The target was the hydrogenase maturation factor HypA from Azospirillum.

Target sequence: MHELSLCERLLDLLQEESRRHAFRRVTRIRLAVGQFACVDPDALRFAFDVVRRDTLADGAAVDIVQPPGLVWCDDCACEREVPSRLACCPTCGGQRLSPRGGDDLTLVELEVV

Starting nanobody: QVQLQESGGGLVQPGGSLRLSCAASGRTSSAVAMGWFRQAPGKGREFVASIFVSNGGTDYTDSVKGRFTISRDNAKNTMYLQMNNLKPEDTATYYCARIGYRITGDGAGPVYHWGQGTQVTVSS

Co-folded model of the target and the binder:
């Protein structure tokens, strides 16, 4: 289960950071799920709610954002941000786009006590 | 809304030193990591150094190891880059950045906020 494994990875990272920084609980988490990551944010949130029970992250506020995908536009010869894999180049309308980024799951912000 | 403002750039002779500062304003918690990037004319932005907020862990690109030191003063919400023994190839616009921590791989994740940039010129 893809989302479950990602949530277990996230919890491992939080536990490692807790040991290094000596914080005891997480109060807020912001995650970025890139538009190209092939991850359903609702499924990710549900899986994390299961994995985090009785851990340092239980009860933390979770905010999930979806930054745009990053593509190379052949017609413009530069990188562009697009809202989905189905978009055209926002500047020229071209469709010759190659993925360059926005396929990651990233921990962006963390608040702890 | 985080705003990042760099300062400390300038003109310096080879072998000289500069200290760059990056002040963050607005929302004051919680970047997982911060770093410095640079962009020479006609080139893309390249990673220079990063510091993780939680443990103070640092990473540097090879060409600056031993010469540059990243640090952070949490009380002032300010990040610094001490640059010693500067060389002409260090000439670039330097940007501070807030960086994500990649869950699905190794290393620093994408930049989520860029600063405005400060020019560093190393020339005799």
């Amino acid at each position: 289960m893809h989302e479950l494994s990602l949530c277990e990875r996230l919890l491992d990272l939080l536990q490692e950071e807790s040991r290094r920084h000596a914080f005891r609980r997480v109060t807020r988490i912001r995650l970025a799920v890139g538009q190209f990551a092939c991850v359903d944010p609702d499924a990710l949130r549900f899986a994390f709610d299961v994995v985090r029970r009785d851990t340092l992250a239980d009860g933390a506020a979770v905010d999930i954002v979806q930054p745009p995908g990053l593509v190379w536009c052949d017609d413009c010869a530069c990188e562009r941000e697009v809202p989905s894999r189905l978009a055209c180049c926002p500047t020229c309308g071209g469709q010759r786009l190659s993925p360059r980024g926005g396929d990651d799951l990233t921990l962006v912000e963390l608040e702890v006590v | 809304q985080v705003q990042l403002q760099e300062s400390g750039g300038g003109l310096v002779q080879p072998g000289g030193s500069l200290r760059l500062s990056c002040a963050a304003s607005g929302r004051t918690s919680s970047a997982v990591a911060m770093g410095w990037f640079r962009q020479a004319p006609g080139k893309g932005r390249e990673f220079v150094a990063s510091i993780f907020v939680s443990n103070g862990g640092t990473d540097y690109t090879d060409s600056v190891k031993g010469r540059f030191t990243i640090s952070r003063d949490n009380a002032k919400n300010t990040m610094y880059l001490q640059m010693n023994n500067l060389k002409p190839e260090d000439t670039a616009t330097y940007y501070c950045a807030r960086i994500g921590y990649r869950i699905t791989g190794d290393g620093a994740g994408p930049v989520y906020h860029w600063g405005q940039g400060t020019q560093v010129t190393v020339s005799s």

All structures and shifts in binding described here were predicted by a computational model, not measured.

The first step changed the binder's Gly100 to Asn in CDR3 (numbering is sequential along each chain), and the design ranked far higher. Glycine had only grazed the target's Thr106 and Leu107, whereas asparagine rested against Val108. The pose shifted: binder Ala31 gained a backbone hydrogen bond with target Val108, while binder Arg98 lost its salt bridge to Glu109. The benefit may therefore have come from reseating the nanobody along this strand. This design became the incumbent.

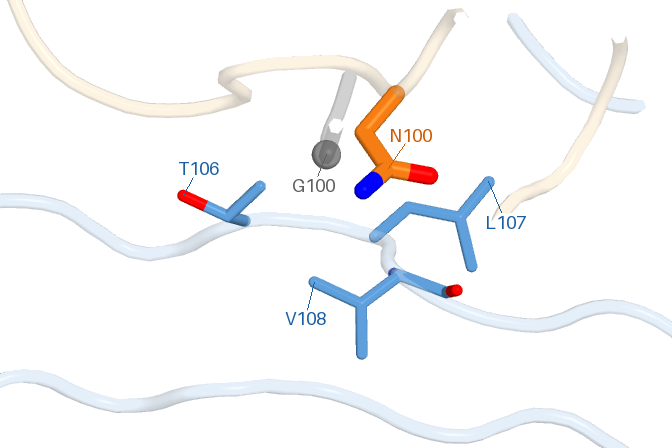
Gly100 to Asn, with the old residue in gray, the new in orange, and target Thr106, Leu107 and Val108 in blue. Only one of the repeated predictions is pictured each time, with dashes for its possible hydrogen bonds; a bond that most other predictions lack is treated as absent in the text.

Changing Phe52 to Tyr in CDR2 left the ranking about the same. Phenylalanine had lain against the target's Glu17, His21, Phe23, Leu110 and Val112. Tyrosine added a hydrogen bond to Glu17 but gave up Val112, apparently an even trade, and the incumbent stayed.

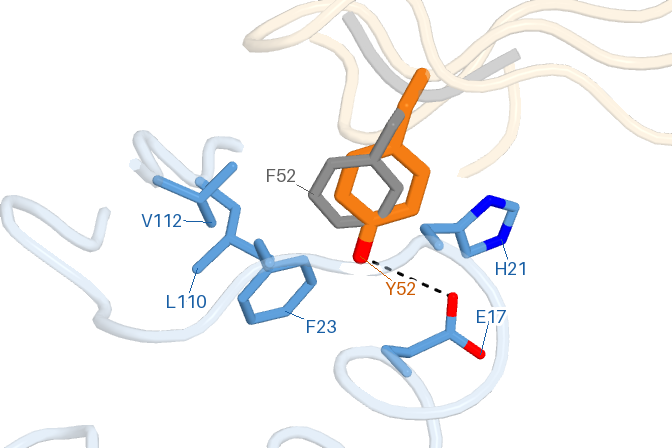
Phe52 to Tyr among target Glu17, His21, Phe23, Leu110 and Val112.

Next door, Ile51 to Gln also ranked level with the incumbent and was not kept. Isoleucine had scarcely reached the target's His21, and glutamine made no lasting contact, so this side chain seemed to matter little to the interface.

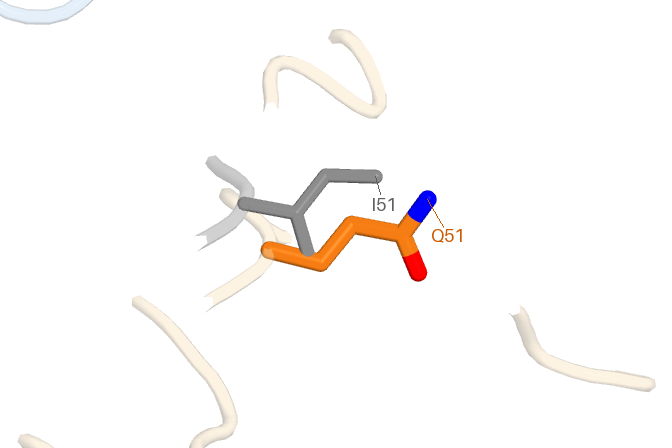
Ile51 to Gln, with no target residue near enough to be drawn.

Ser50 to Leu, also in CDR2, made the design less likely to bind, by the model. A hydrogen bond to the target's His21 gave way to nonpolar contact with the same ring. Nearby contacts rearranged, with binder Phe52 leaving target Leu110, which suggested that the extra bulk displaced the loop. Serine stayed.

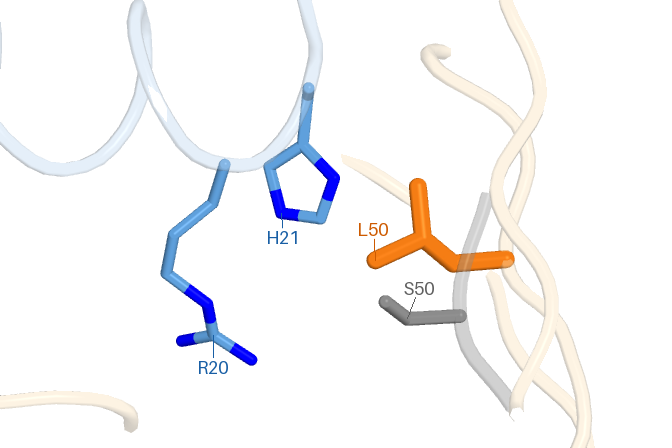
Ser50 to Leu beside target Arg20 and His21.

The next step paired Tyr101 to Met with Ile103 to Asp in CDR3, and it ranked far lower. Tyrosine had touched the target's Leu13 and Leu107 and hydrogen-bonded to Glu17, while isoleucine had nestled among Leu6, Arg9, Leu10 and Leu105. The model could not place the variant reliably, so its contacts were unknown. Removing a ring and putting a charge among leucines were both plausible costs, and both changes were dropped.

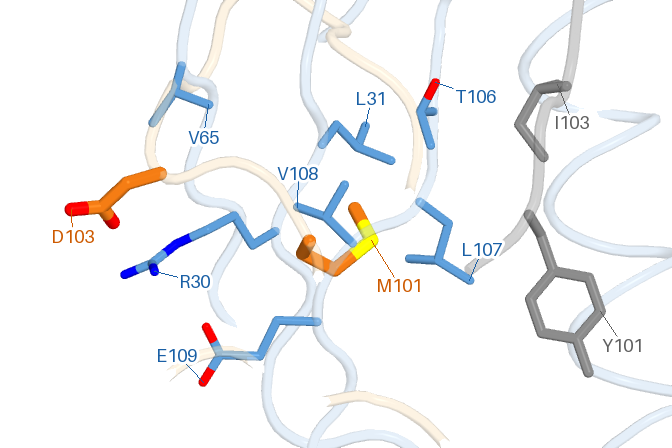
Tyr101 to Met and Ile103 to Asp, laid onto the earlier design's pose, with target residues including Thr106, Leu107, Val108 and Glu109.

In CDR1, Ser30 to Asn made no real difference to the ranking and was set aside. Serine had contacted the target's Val108 and hydrogen-bonded to Glu109, while asparagine merely brushed both. That bond thus appeared dispensable.

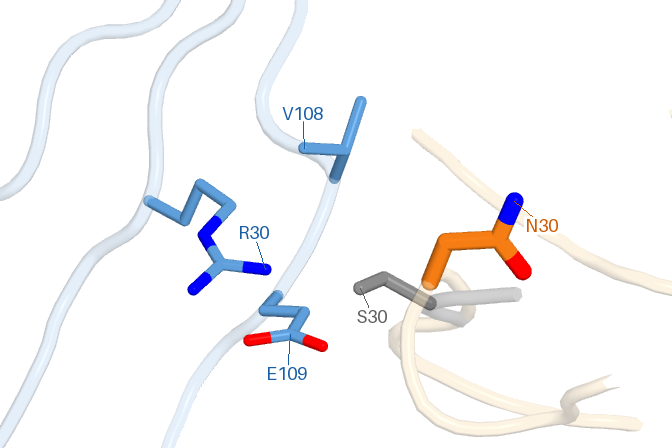
Ser30 to Asn near target Arg30, Val108 and Glu109.

With Asp59 to Tyr in CDR2, the design was about as likely to bind as before, by the model. A salt bridge to the target's Arg20 was replaced by a ring lying against Arg20 and His21. The broader contact may have offset the lost charge pair, and the incumbent kept aspartate.

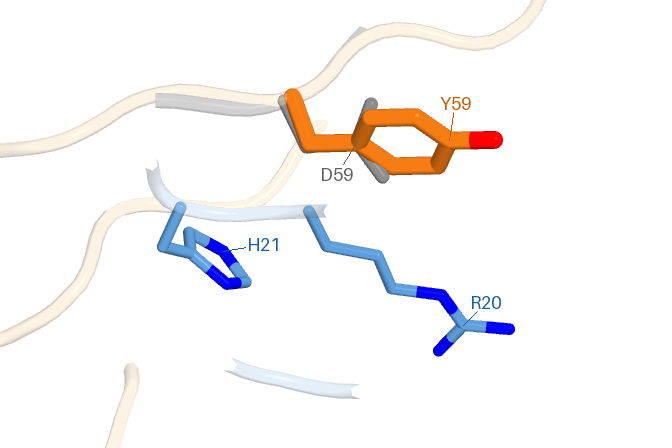
Asp59 to Tyr beside target Arg20 and His21.

Phe52 to Leu in CDR2, together with Ile103 to Glu in CDR3, ranked lower. Leucine held the target's His21 and Phe23 but no longer reached Glu17, Leu110 or Val112. Glutamate formed a salt bridge with target Arg9 but lost Leu10, and the binder's neighboring Thr104 shed contacts too. The new charge pair seemingly could not repay the lost packing, although neither change was tested alone. Neither was kept.

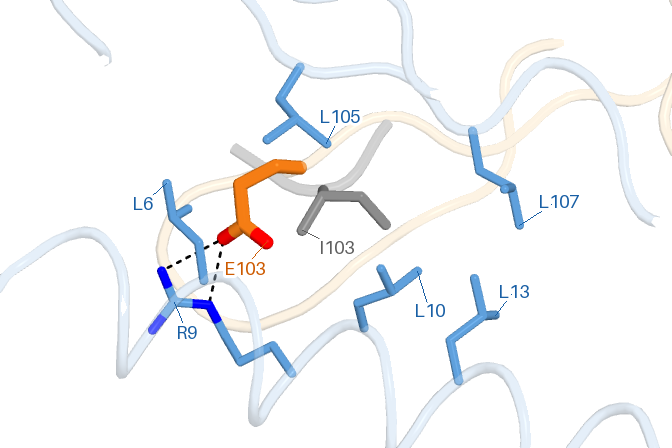
Ile103 to Glu among target Leu6, Arg9, Leu10, Leu13, Leu105 and Leu107.

Val32 to Met in CDR1 lowered the ranking. Valine had fitted against the target strand from Leu107 to Leu110. Methionine missed Val108, and the binder's Ser30 and Tyr101 each lost some packing on that strand. A long, flexible side chain probably fitted less neatly than the compact valine, which remained.

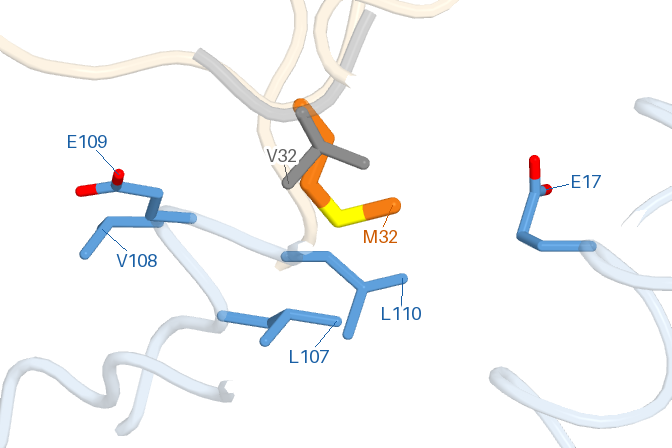
Val32 to Met with target Glu17 and the strand from Leu107 to Leu110.

Combining Val32 to Asn with Asp59 to Trp made binding far less likely, by the model. Asparagine exchanged valine's packing for a hydrogen bond to the backbone of target Leu107, and binder Ser30 lost its hold on the strand. Tryptophan lay against target Arg20 and His21, much as the harmless tyrosine had. That cast suspicion on position 32 without clearing the larger ring, and the pair was discarded.

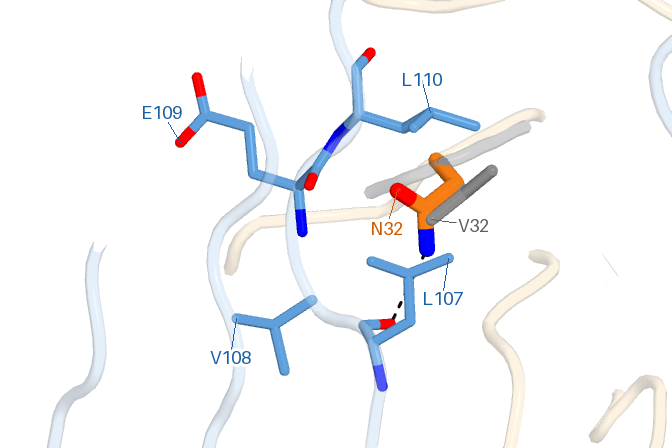
Val32 to Asn beside target Leu107, Val108, Glu109 and Leu110.

Ser54 to Asn in CDR2 ranked below the incumbent. Both side chains touched the target's Glu111 and hydrogen-bonded to the backbone of Val112, so the contacts did not explain the drop.

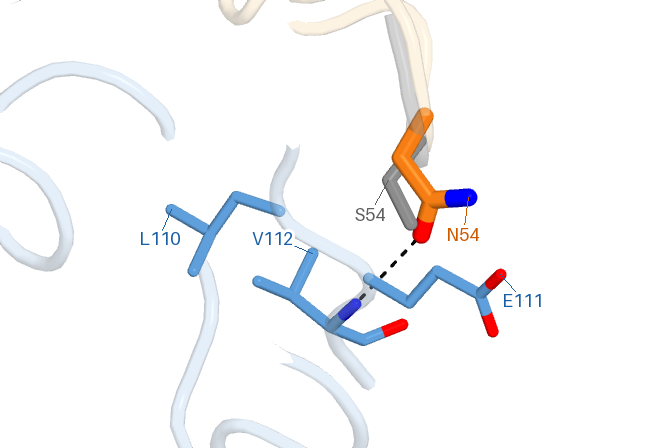
Ser54 to Asn near target Leu110, Glu111 and Val112.

At the same position, Ser54 to Val ranked far lower. Valine lacked the hydroxyl for bonding to target Val112 and only skimmed the end of the strand, while the binder's Ser30 and Val32 lost contacts farther along it. A branched side chain may have been too bulky to let the loop settle. The incumbent stood.

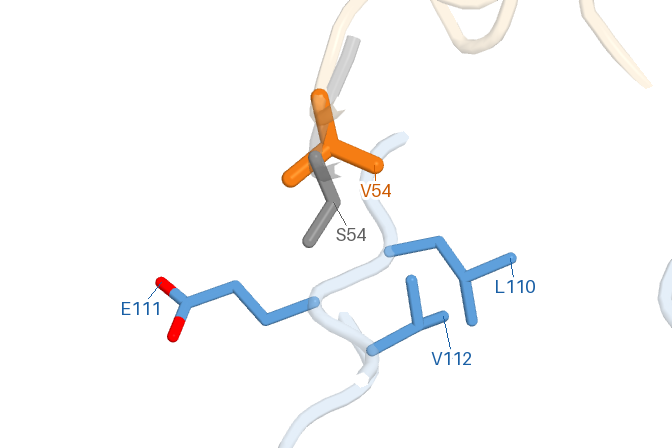
Ser54 to Val near target Leu110, Glu111 and Val112.

Gly105 to Asp in CDR3 gave a design that was more likely to bind, by the model. Glycine had hardly met the target's Arg9, whereas aspartate hydrogen-bonded to His2 and Ser5 at the start of that helix. Binder Ala108 also came to rest on target Leu13, although binder Ile103 lost a backbone hydrogen bond to Arg9. A polar side chain appeared to suit this polar end of the helix, and the variant became the incumbent.

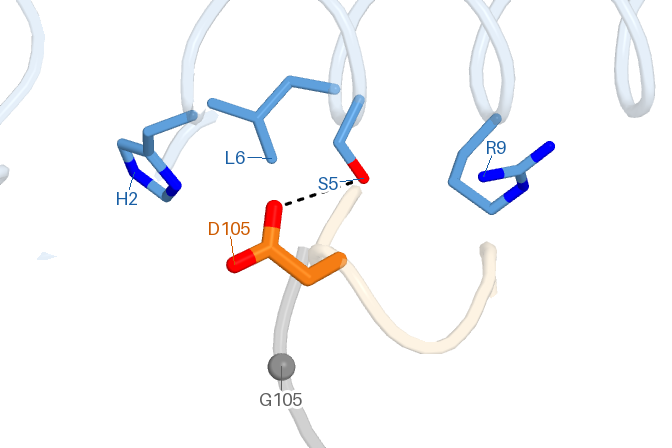
Gly105 to Asp, with the old binder laid onto the new pose, near target His2, Ser5, Leu6 and Arg9.

A step joining Ser54 to Ala in CDR2 with Asn100 to Thr in CDR3 ranked higher. Alanine sat against the target's Val112 in place of serine's hydrogen bond, and threonine kept contact with target Val108 while releasing Leu107. Elsewhere, binder Ser30 regained packing on Glu109, but binder Val32 and Tyr101 lost some of theirs. The contacts offered no clear reason for the gain, and neither change could be credited alone. Both were carried forward.

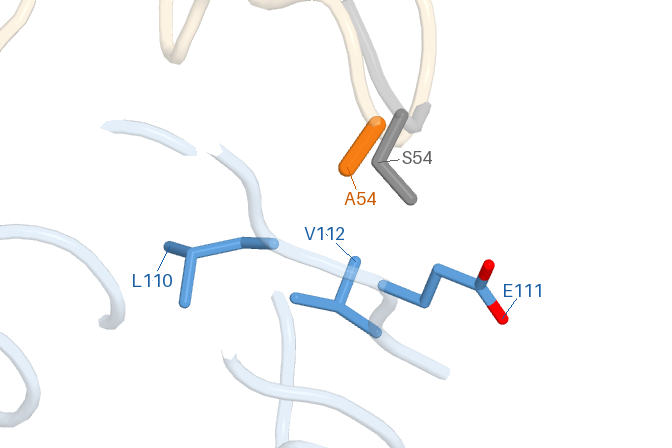
Ser54 to Ala near target Leu110, Glu111 and Val112.

Against this new incumbent, Asp105 to Ser ranked about the same and was not adopted. Serine lost the hydrogen bonds to the target's His2 and Ser5 and made only glancing contact with the helix. The earlier gain here may thus have owed more to replacing a flexible glycine than to those particular bonds.

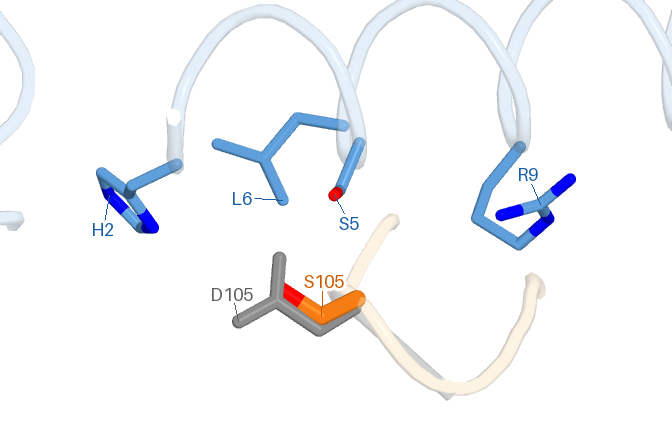
Asp105 to Ser beside target His2, Ser5, Leu6 and Arg9.

Val32 to Asp with Phe52 to Tyr was less likely to bind, by the model. Valine had touched the target's Leu107 and Val108, but aspartate found no stable partner, and binder Ala31 lost its backbone bond to Val108. Tyrosine kept target His21 and Phe23 and added Leu110. Since tyrosine alone had been neutral in an earlier design, the charge beside nonpolar strand residues was the likelier cause. The pair was rejected.

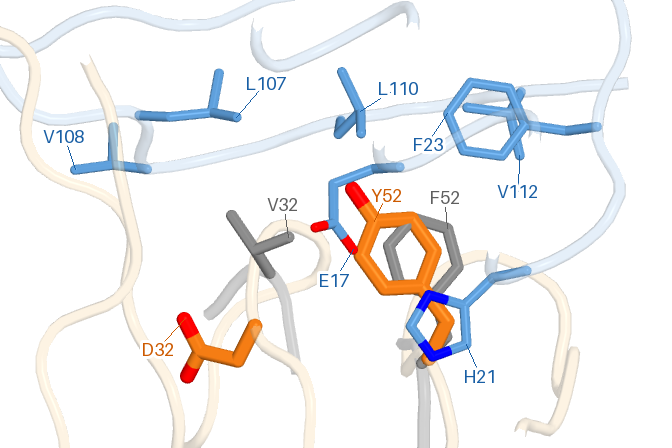
Phe52 to Tyr and Val32 to Asp, with target residues including His21, Phe23, Leu107, Val108 and Leu110.

Val32 to Ile in CDR1 plus Ala108 to Pro in CDR3 left the ranking essentially unmoved. Isoleucine retained the target's Leu107 and Val108 and extended to Glu109 and Leu110, while proline rested on target Leu13 as alanine had. Both preserved nonpolar contact, but the wider reach brought no evident advantage, and the incumbent stayed.

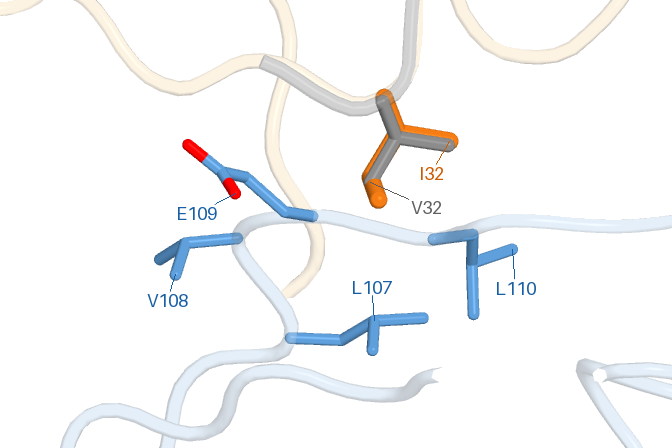
Val32 to Ile beside target Leu107, Val108, Glu109 and Leu110.

Asp105 to Glu in CDR3 ranked on a par with the incumbent. The longer acid still hydrogen-bonded to the target's His2 and touched Ser5, while binder Asp59 lost its salt bridge to Arg20. Position 105 seemed tolerant of side-chain length, and aspartate was retained.

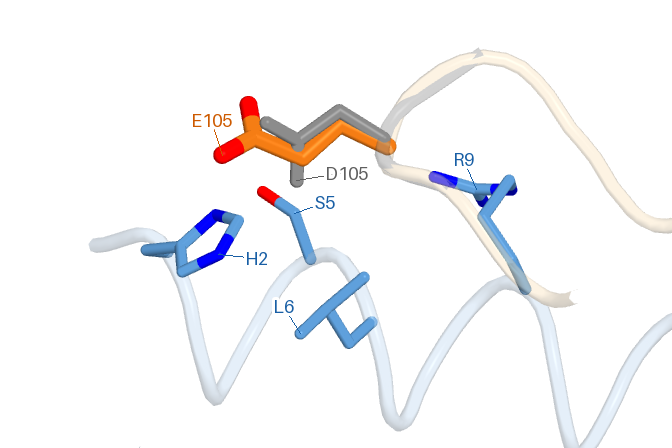
Asp105 to Glu beside target His2, Ser5, Leu6 and Arg9.

The best design overall carried Ser54 to Ala, Gly100 to Thr (by way of Asn) and Gly105 to Asp. It ranked far higher than the starting nanobody, and its interface was predicted with confidence.

Final sequence: QVQLQESGGGLVQPGGSLRLSCAASGRTSSAVAMGWFRQAPGKGREFVASIFVANGGTDYTDSVKGRFTISRDNAKNTMYLQMNNLKPEDTATYYCARITYRITDDGAGPVYHWGQGTQVTVSS

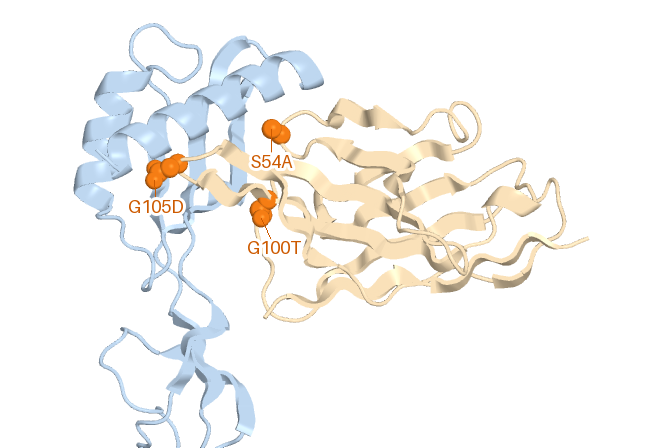
The final complex, with the target in pale blue, the binder in pale orange, and side chains that differ from the start as orange spheres.

Taken together, the predictions favored a binder that paired with HypA's strand while covering the adjacent helix. Binder Ala31, Tyr101 and Ile103 made backbone hydrogen bonds to target Val108, Leu107 and Leu105, respectively. The preferred side chains were a branched, nonpolar Val or Ile at binder position 32 against the strand, and an aromatic ring at 52 against target His21 and Phe23. Tyr101 and Ile103 covered the helix's leucines, although they were only ever replaced in paired changes. Binder Arg102 and Asp59 added salt bridges to target Asp104 and Arg20, the latter replaceable by tyrosine packing.

The model also favored small residues at binder positions 50 (Ser) and 54 (Ser or Ala), Asn or Thr at 100 against target Val108, and a polar Asp, Glu or Ser at 105 near the start of the helix. It disfavored glycine at 100 and 105, extra bulk at 50 and 54, and designs with a long, polar or charged residue at 32 or an acid at 103, even when these offered a new hydrogen bond or salt bridge.